# Fitting a minibinder to an Fe/B12 periplasmic-binding domain-containing protein

How does a binder cover a surface where leucines sit beside histidines, aspartates and open backbone? Greasy groups benefit from leaving water, while polar groups need new partners when they do. Our target, an Fe/B12 periplasmic-binding domain-containing protein, poses this problem to a helical minibinder of 83 residues. Every complex here is modelled, and every outcome is a prediction rather than a measurement.

Target sequence: MALIRPLDSLVRVHSASHRTGAVLYHDLGLPVPLFVADTSDTAYHISVDRLPAVHASHYFLLSHELMQEGISATEQRVWGMLDTVERQHIHSVDAATWIGCYGPTGINGIVDQIAQALLA

Starting binder: SREAKAERLWSLLRDLFRPARQYIADRYGSGKGRTPANRRRIRLIQLADRLEEAAADDGVLAARIRRVRRELSDPEALVRRVR

Computed backbone of the complex, before any changes:
């Protein structure tokens, strides 16, 4: 399962060393993408064109849509690129909640949204 | 389809629970509270609760999820079974 964040011109692919990544990969034990499995860094930064190299069945896409009044150009390119990858599930999640709220309530909300995504 | 979704959910939960069972059993008796094993146990219980609610109209799936949740809720029994 991948946790990804569109930035101005790049995509951040989060590892298990990232605080939200740790909820997915350490706390829940969800499979970390091999692309970021061996790093001590919190993320790698890649071009949108490199997204197919991040093999995952589920992508959690950190979106700033609520904060930015629509999706960014880079986020649009991410959606376009992921449409070329067969048999994946893409879940847009609110970046402010997922990487901005690390208290017990915030983490419970992340777990709830993961469950909801798996049910979709 | 509903059958495909139910099988995907069970497969995922089974794949999360199987290695977690051994991990928790190996580490539970060393203390109470705030260990990585207990955190993983608590998070998996939270996930199982949400999935059980969603599976309420699929009795087979709901029963499987409930069994997993029950095992996670009683780690001392889990240690005895896995040992």
């Amino acid at each position: 399962m991948a946790l990804i964040r569109p930035l101005d011109s790049l995509v951040r692919v989060h590892s298990a060393s990232h605080r939200t990544g740790a909820v997915l990969y350490h706390d829940l034990g969800l499979p970390v993408p091999l692309f970021v499995a061996d790093t001590s860094d919190t993320a790698y930064h890649i071009s949108v064109d490199r997204l197919p190299a991040v093999h995952a069945s589920h992508y959690f896409l950190l979106s700033h849509e609520l904060m930015q009044e629509g999706i960014s150009a880079t986020e649009q390119r991410v959606w376009g690129m992921l449409d070329t990858v067969e048999r994946q599930h893409i879940h847009s999640v609110d970046a402010a909640t997922w990487i901005g709220c690390y208290g017990p309530t915030g983490i419970n909300g992340i777990v709830d949204q993961i469950a909801q995504a798996l049910l979709a | 389809s509903r059958e495909a979704k139910a099988e995907r959910l069970w497969s995922l939960l089974r794949d999360l629970f199987r290695p977690a069972r051994q991990y928790i059993a190996d580490r539970y008796g060393s203390g109470k509270g705030r260990t990585p094993a207990n955190r993983r146990r608590i998070r998996l219980i939270q996930l199982a609760d949400r999935l059980e609610e969603a599976a309420a109209d699929d009795g087979v799936l709901a029963a499987r999820i409930r069994r997993v949740r029950r095992e996670l809720s009683d780690p001392e029994a889990l240690v005895r079974r896995v040992r």

Each round edits the baseline, meaning the best binder so far.

## Round 1: Leu12Phe/Arg41Ala

Problem: Is this binder improved by Leu12Phe/Arg41Ala?

Solution: It appears not; predicted binding worsens sharply, so the baseline stands. Leu12, on the binder's first helix, rests against target Leu118, while Arg41, on its second, has no stable partner on the target. The variant cannot be placed reliably, and we cannot blame either edit alone.

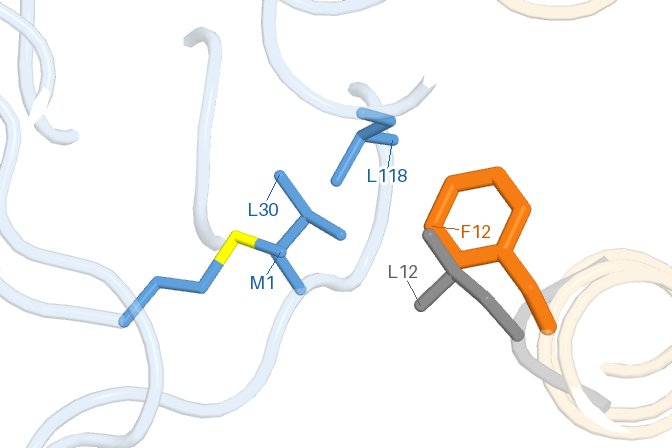
Leu12Phe, with the variant laid onto the earlier pose, shows the old side chain in gray, the new in orange, and target Met1, Leu30 and Leu118 in blue. Only one of the repeated predictions is pictured each time, with dashes for its possible hydrogen bonds; a bond that most other predictions lack is treated as absent in the text.

## Round 2: Leu47Ile

Problem: Does Leu47Ile make this binder stickier to the target?

Solution: No, it is predicted to be less sticky, and leucine stays. Binder Leu47, on the second helix, touches target Ala115; with isoleucine, no convincing complex emerges. Branching closer to the backbone may spoil the fit.

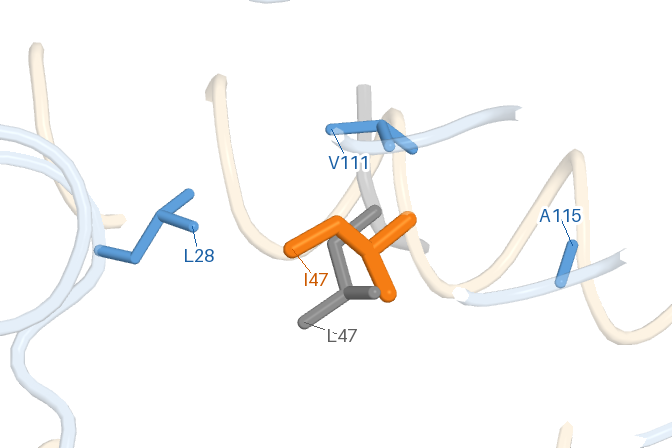
Leu47Ile beside target Leu28, Val111 and Ala115.

## Round 3: Arg40His

Problem: Up, down, or flat: binding after Arg40His?

Solution: Far down in the prediction, so we keep arginine. Binder Arg40 reaches from the second helix to target Asp27, whereas the variant's placement is uncertain. Histidine, shorter and mostly neutral, probably suits this acidic spot poorly.

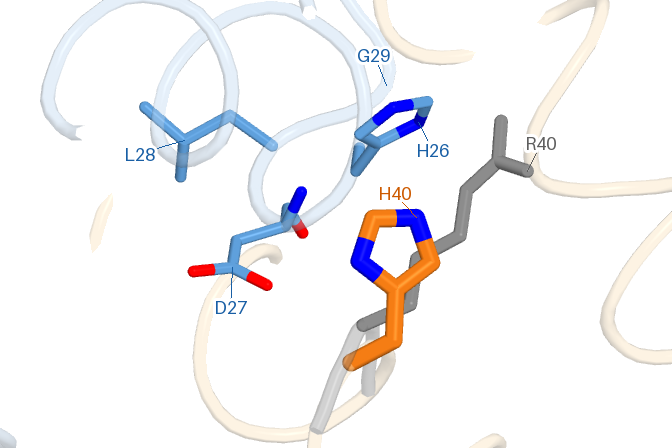
Arg40His near target His26, Asp27, Leu28 and Gly29.

## Round 4: Trp10Glu/Ala54Gly/Ser73Ala

Problem: Is this binder improved by Trp10Glu/Ala54Gly/Ser73Ala?

Solution: It appears so; predicted binding improves, and all three enter the baseline. Binder positions 10 and 73 make no lasting target contact, and Gly54 only grazes target Leu119, where alanine was seated. Binder Arg8 gains packing with target His58 and Leu118 and a hydrogen bond to the Ala120 backbone, while binder Arg39 and Arg43 stop leaning on target Asp27. No single edit can claim the gain.

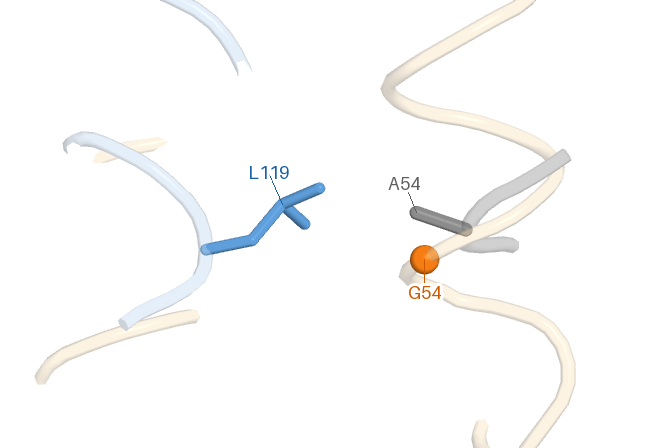
Ala54Gly beside target Leu119.

## Round 5: Arg40Gln

Problem: Does Arg40Gln make this binder stickier?

Solution: No, less sticky in the model, and the baseline holds. Binder Arg40 now hydrogen-bonds to the backbone of target His26 and lies against Leu28 and Gly29. Glutamine keeps that packing but bonds to the target's Leu28 backbone instead, suggesting that arginine's reach or charge matters.

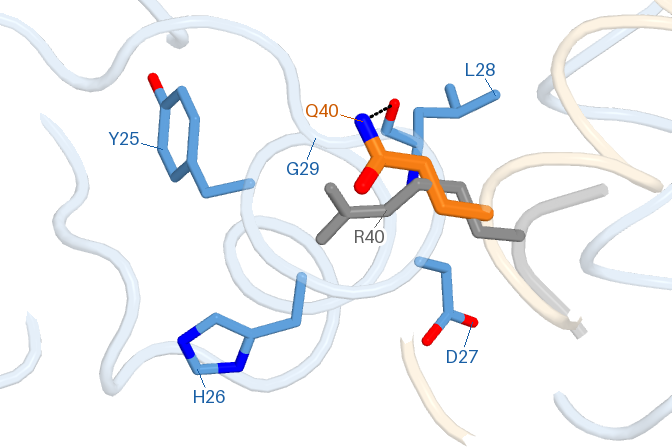
Arg40Gln along target Tyr25 through Gly29.

## Round 6: Ala6Arg

Problem: Up, down, or flat: binding after Ala6Arg?

Solution: Up, as computed, and Arg6 joins the baseline. Neither side chain at this first-helix position engages the target consistently, so contacts do not explain the gain.

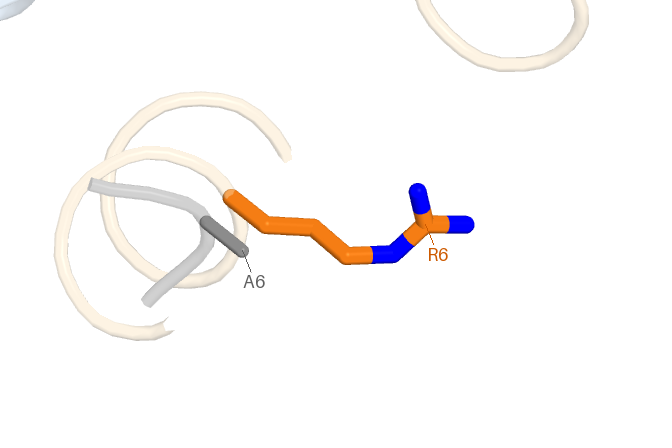
Ala6Arg, with no target residue near enough to draw.

## Round 7: Arg8Gln

Problem: Is this binder improved by Arg8Gln?

Solution: It appears not; predicted binding is about the same, and arginine stays. Glutamine, on the first helix, still touches target Leu118 but gives up His58, His89 and the hydrogen bonds to the Leu118 and Ala120 backbone. New packing may compensate: binder Leu44 meets target Leu28, and binder Gln46 meets target Val111.

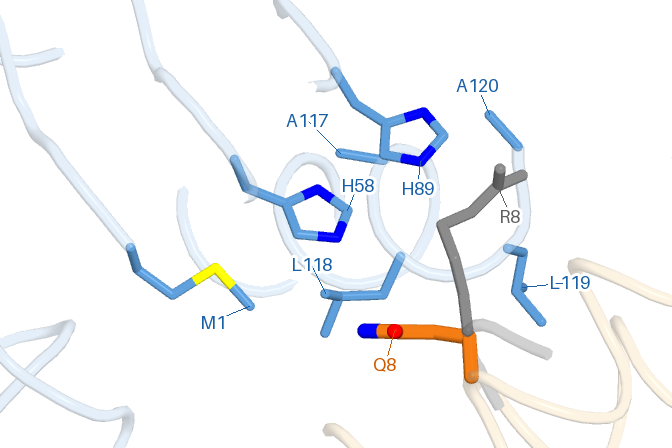
Arg8Gln among target His58, His89, Leu118 and Ala120.

## Round 8: Lys5Glu

Problem: Does Lys5Glu make this binder stickier?

Solution: No, we expect it to be less sticky, and the edit is dropped. Binder Lys5, on the first helix, lies against target Leu119, which glutamate hardly reaches. Lysine's longer hydrocarbon stem may cover leucine better, though the reversed charge could also matter.

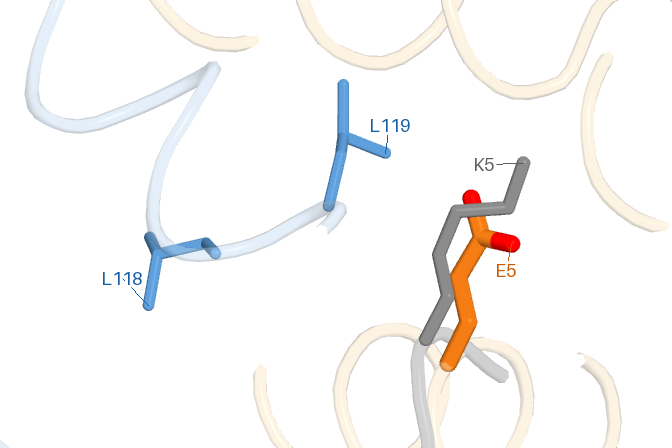
Lys5Glu near target Leu118 and Leu119.

## Round 9: Lys5Arg/Leu12Phe

Problem: Up, down, or flat: binding after Lys5Arg/Leu12Phe?

Solution: Predicted binding goes up, and both carry forward. Binder Arg5 retains the contact with target Leu119. Where binder Leu12 met only target Leu118, the broad Phe12 ring also reaches target Leu30, His58 and Ile114, and its backbone hydrogen-bonds to His58. Binder Ser11 bonds to that histidine too.

Wider burial plausibly helps, but the edits are not tested separately. Leu12Phe also appeared in the round 1 loss, so its companion edit or the surrounding sequence seems to matter.

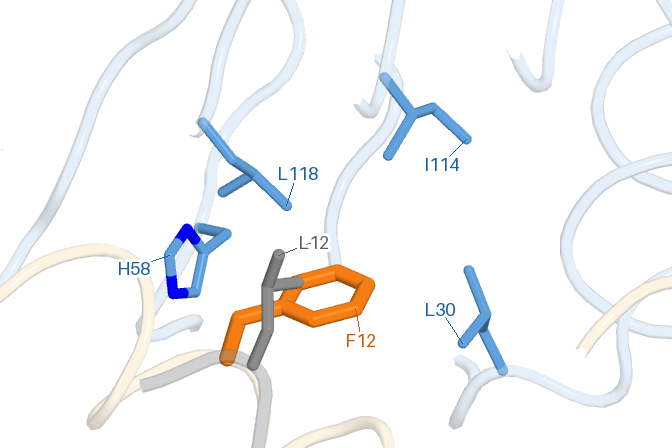
Leu12Phe, with the old binder laid onto the new pose, among target Leu30, His58, Ile114 and Leu118.

## Round 10: Val82Leu

Problem: Is this binder improved by Val82Leu?

Solution: It appears so; computed binding improves, and the baseline takes Leu82. This fourth-helix position has no regular target partner before or after, and binder Ala20 loses touch with target Leu30. The contacts leave this gain unexplained.

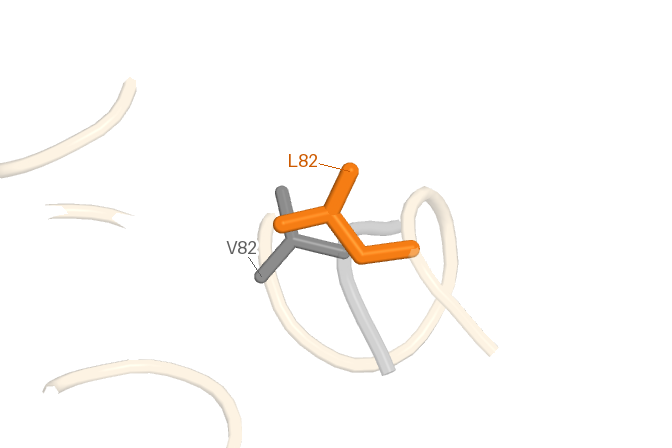
Val82Leu, with no target residue within drawing range.

## Round 11: Arg70Asp

Problem: Does Arg70Asp make this binder stickier?

Solution: No, about equally sticky by prediction, so the baseline is unchanged. Neither residue at this third-helix position holds on to the target, which may be why reversing the charge is tolerated, although binder Arg50 loses its packing against target Asp112.

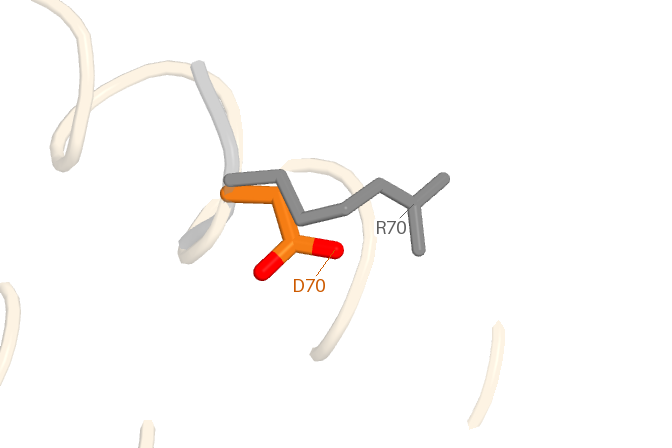
Arg70Asp, with no target residue close enough to show.

## Round 12: Ile24Val/Gln46Glu

Problem: Up, down, or flat: binding after Ile24Val/Gln46Glu?

Solution: Down in the model, and neither is kept. Binder position 24, on the first helix, has no persistent target contact either way. On the second helix, Gln46 hydrogen-bonds to target Asn108 and touches Val111, whereas glutamate merely brushes Asn108. Trading an amide for a charge that cannot donate a hydrogen bond may be the cost, but Ile24Val could contribute.

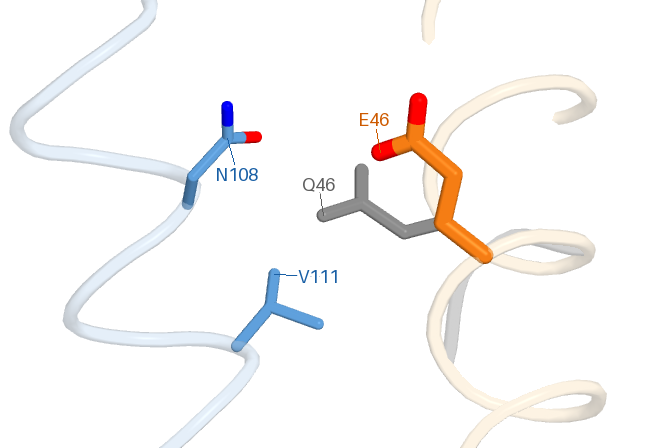
Gln46Glu beside target Asn108 and Val111.

## Round 13: Arg40Tyr

Problem: Is this binder improved by Arg40Tyr?

Solution: It appears not; predicted binding is far worse, and arginine remains. Tyrosine still covers target Leu28 and Gly29 but loses both the packing and the backbone hydrogen bond at His26. As with histidine and glutamine, the likely lesson is that this spot prefers a long, flexible, positive donor.

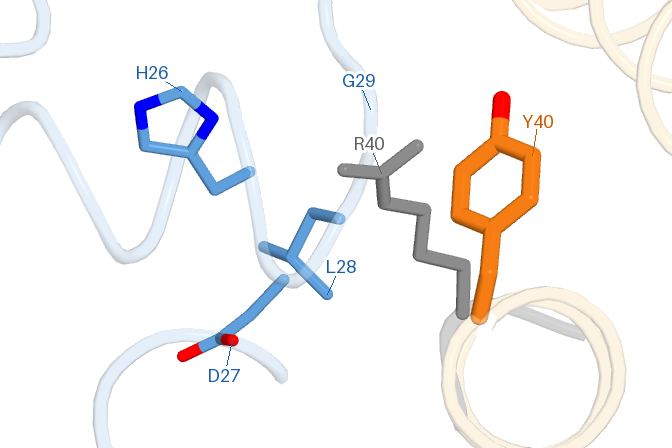
Arg40Tyr against target His26, Asp27, Leu28 and Gly29.

## Round 14: Phe12Arg

Problem: Does Phe12Arg make this binder stickier?

Solution: No, far less sticky as modelled, so phenylalanine stays. Arginine keeps touching target His58 and finds hydrogen bonds to His89 and the Leu118 and Ala120 backbone, but abandons the packing with Leu30, Ile114 and Leu118. Binder Arg8 also loses its bond to target Leu118. New polar bonds apparently cannot repay the lost hydrophobic burial.

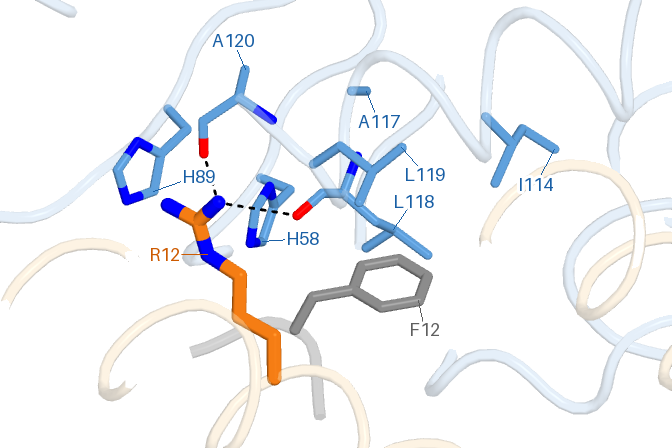
Phe12Arg among target His58, His89, Ile114, Leu118 and Ala120.

## Round 15: Glu7Arg/Ala55Leu

Problem: Up, down, or flat: binding after Glu7Arg/Ala55Leu?

Solution: Up, by prediction, and both join the baseline. On the binder's first helix, Arg7 only skims target His89, where glutamate rested. In a binder loop, Leu55 settles onto target Leu119, which alanine scarcely reached. Binder Arg8 also gains packing with target His91 and Leu118. The leucine pairing is a tempting explanation, but this round does not isolate it.

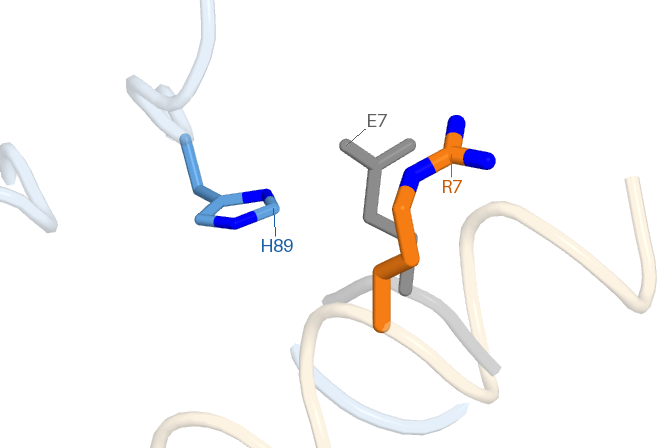
Glu7Arg beside target His89.

## Round 16: Arg7Gln/Phe12Val

Problem: Is this binder improved by Arg7Gln/Phe12Val?

Solution: It appears not; computed binding worsens, and both are set aside. Binder Gln7 gains a hydrogen bond to target Gln88. Binder Val12, however, reaches only target Leu118, surrendering Met1, Leu30, His58, Phe60 and Ile114. The smaller footprint is the likelier cause, though the edits come together.

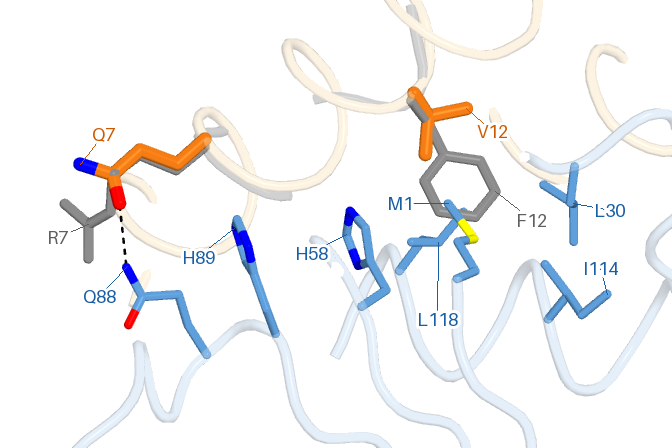
Arg7Gln/Phe12Val with target Met1, Leu30, His58, Gln88, Ile114 and Leu118.

## Round 17: Arg8Met

Problem: Does Arg8Met make this binder stickier?

Solution: No, it is predicted to be much less sticky, and the baseline stands. Methionine lies against target His58, His89, His91 and Leu118 but lacks arginine's hydrogen bonds to the Ala117, Leu118 and Ala120 backbone. Binder Gln46 also loses its bond to target Asn108.

Recall that glutamine shed backbone bonds without penalty on an earlier baseline, so those bonds are an incomplete explanation. The position may prefer a polar side chain, or arginine may have grown more important as its neighbours changed.

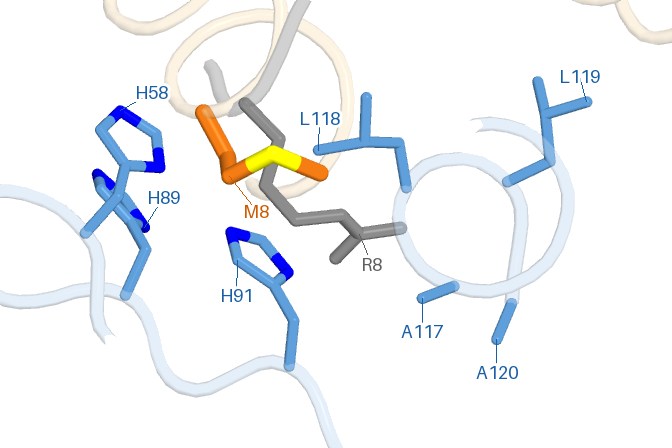
Arg8Met among target His58, His89, His91 and Ala117 through Ala120.

## What the target wants

The best design overall comes from round 15. It carries Lys5Arg/Ala6Arg/Glu7Arg/Trp10Glu/Leu12Phe/Ala54Gly/Ala55Leu/Ser73Ala/Val82Leu and is predicted to bind far better than the start, with a confidently modelled interface.

Final binder: SREARRRRLESFLRDLFRPARQYIADRYGSGKGRTPANRRRIRLIQLADRLEEGLADDGVLAARIRRVRRELADPEALVRRLR

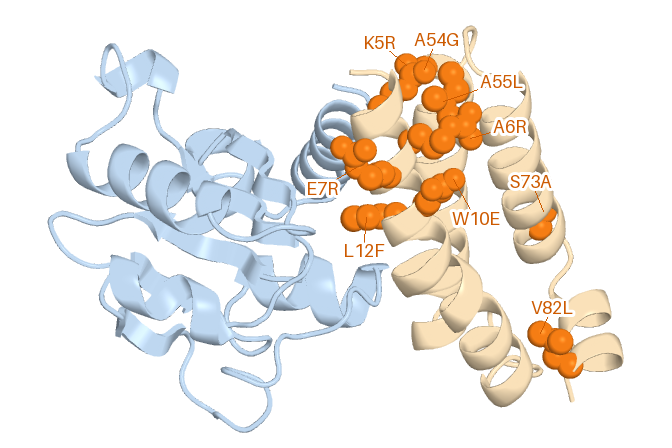
The whole final complex, with the target pale blue, the binder pale orange and side chains that differ from the start as orange spheres.

The predictions favor a hydrophobic centre supplied mainly by two binder helices. A large aromatic at binder position 12 spans target Leu30, His58, Phe60, Ile114 and Leu118. Binder leucines 9, 47, 51 and 55 line the target helix from Val111 to Leu119, while binder Leu16 covers target Gly29 and Leu30.

Around that centre, they favor long positive side chains and hydrogen-bond donors. Binder Arg40 bonds to the target backbone at His26, and binder Arg8 does so at the target's Ala117, Leu118 and Ala120. Binder Arg43 and Gln46 bond to target Asn108, binder Ser11 bonds to target His58, and binder Arg50 forms a salt bridge with target Asp112. Lysine or arginine at binder position 5 lies along target Leu119. Binder Arg6 and Leu82 are favored too, for reasons the contacts do not reveal.

On the binder, the predictions discourage replacing Arg40, or placing glutamate at 5, methionine at 8, arginine at 12 or isoleucine at 47. Valine at 12 and glutamate at 46 are also suspect, though each was tried only alongside another edit.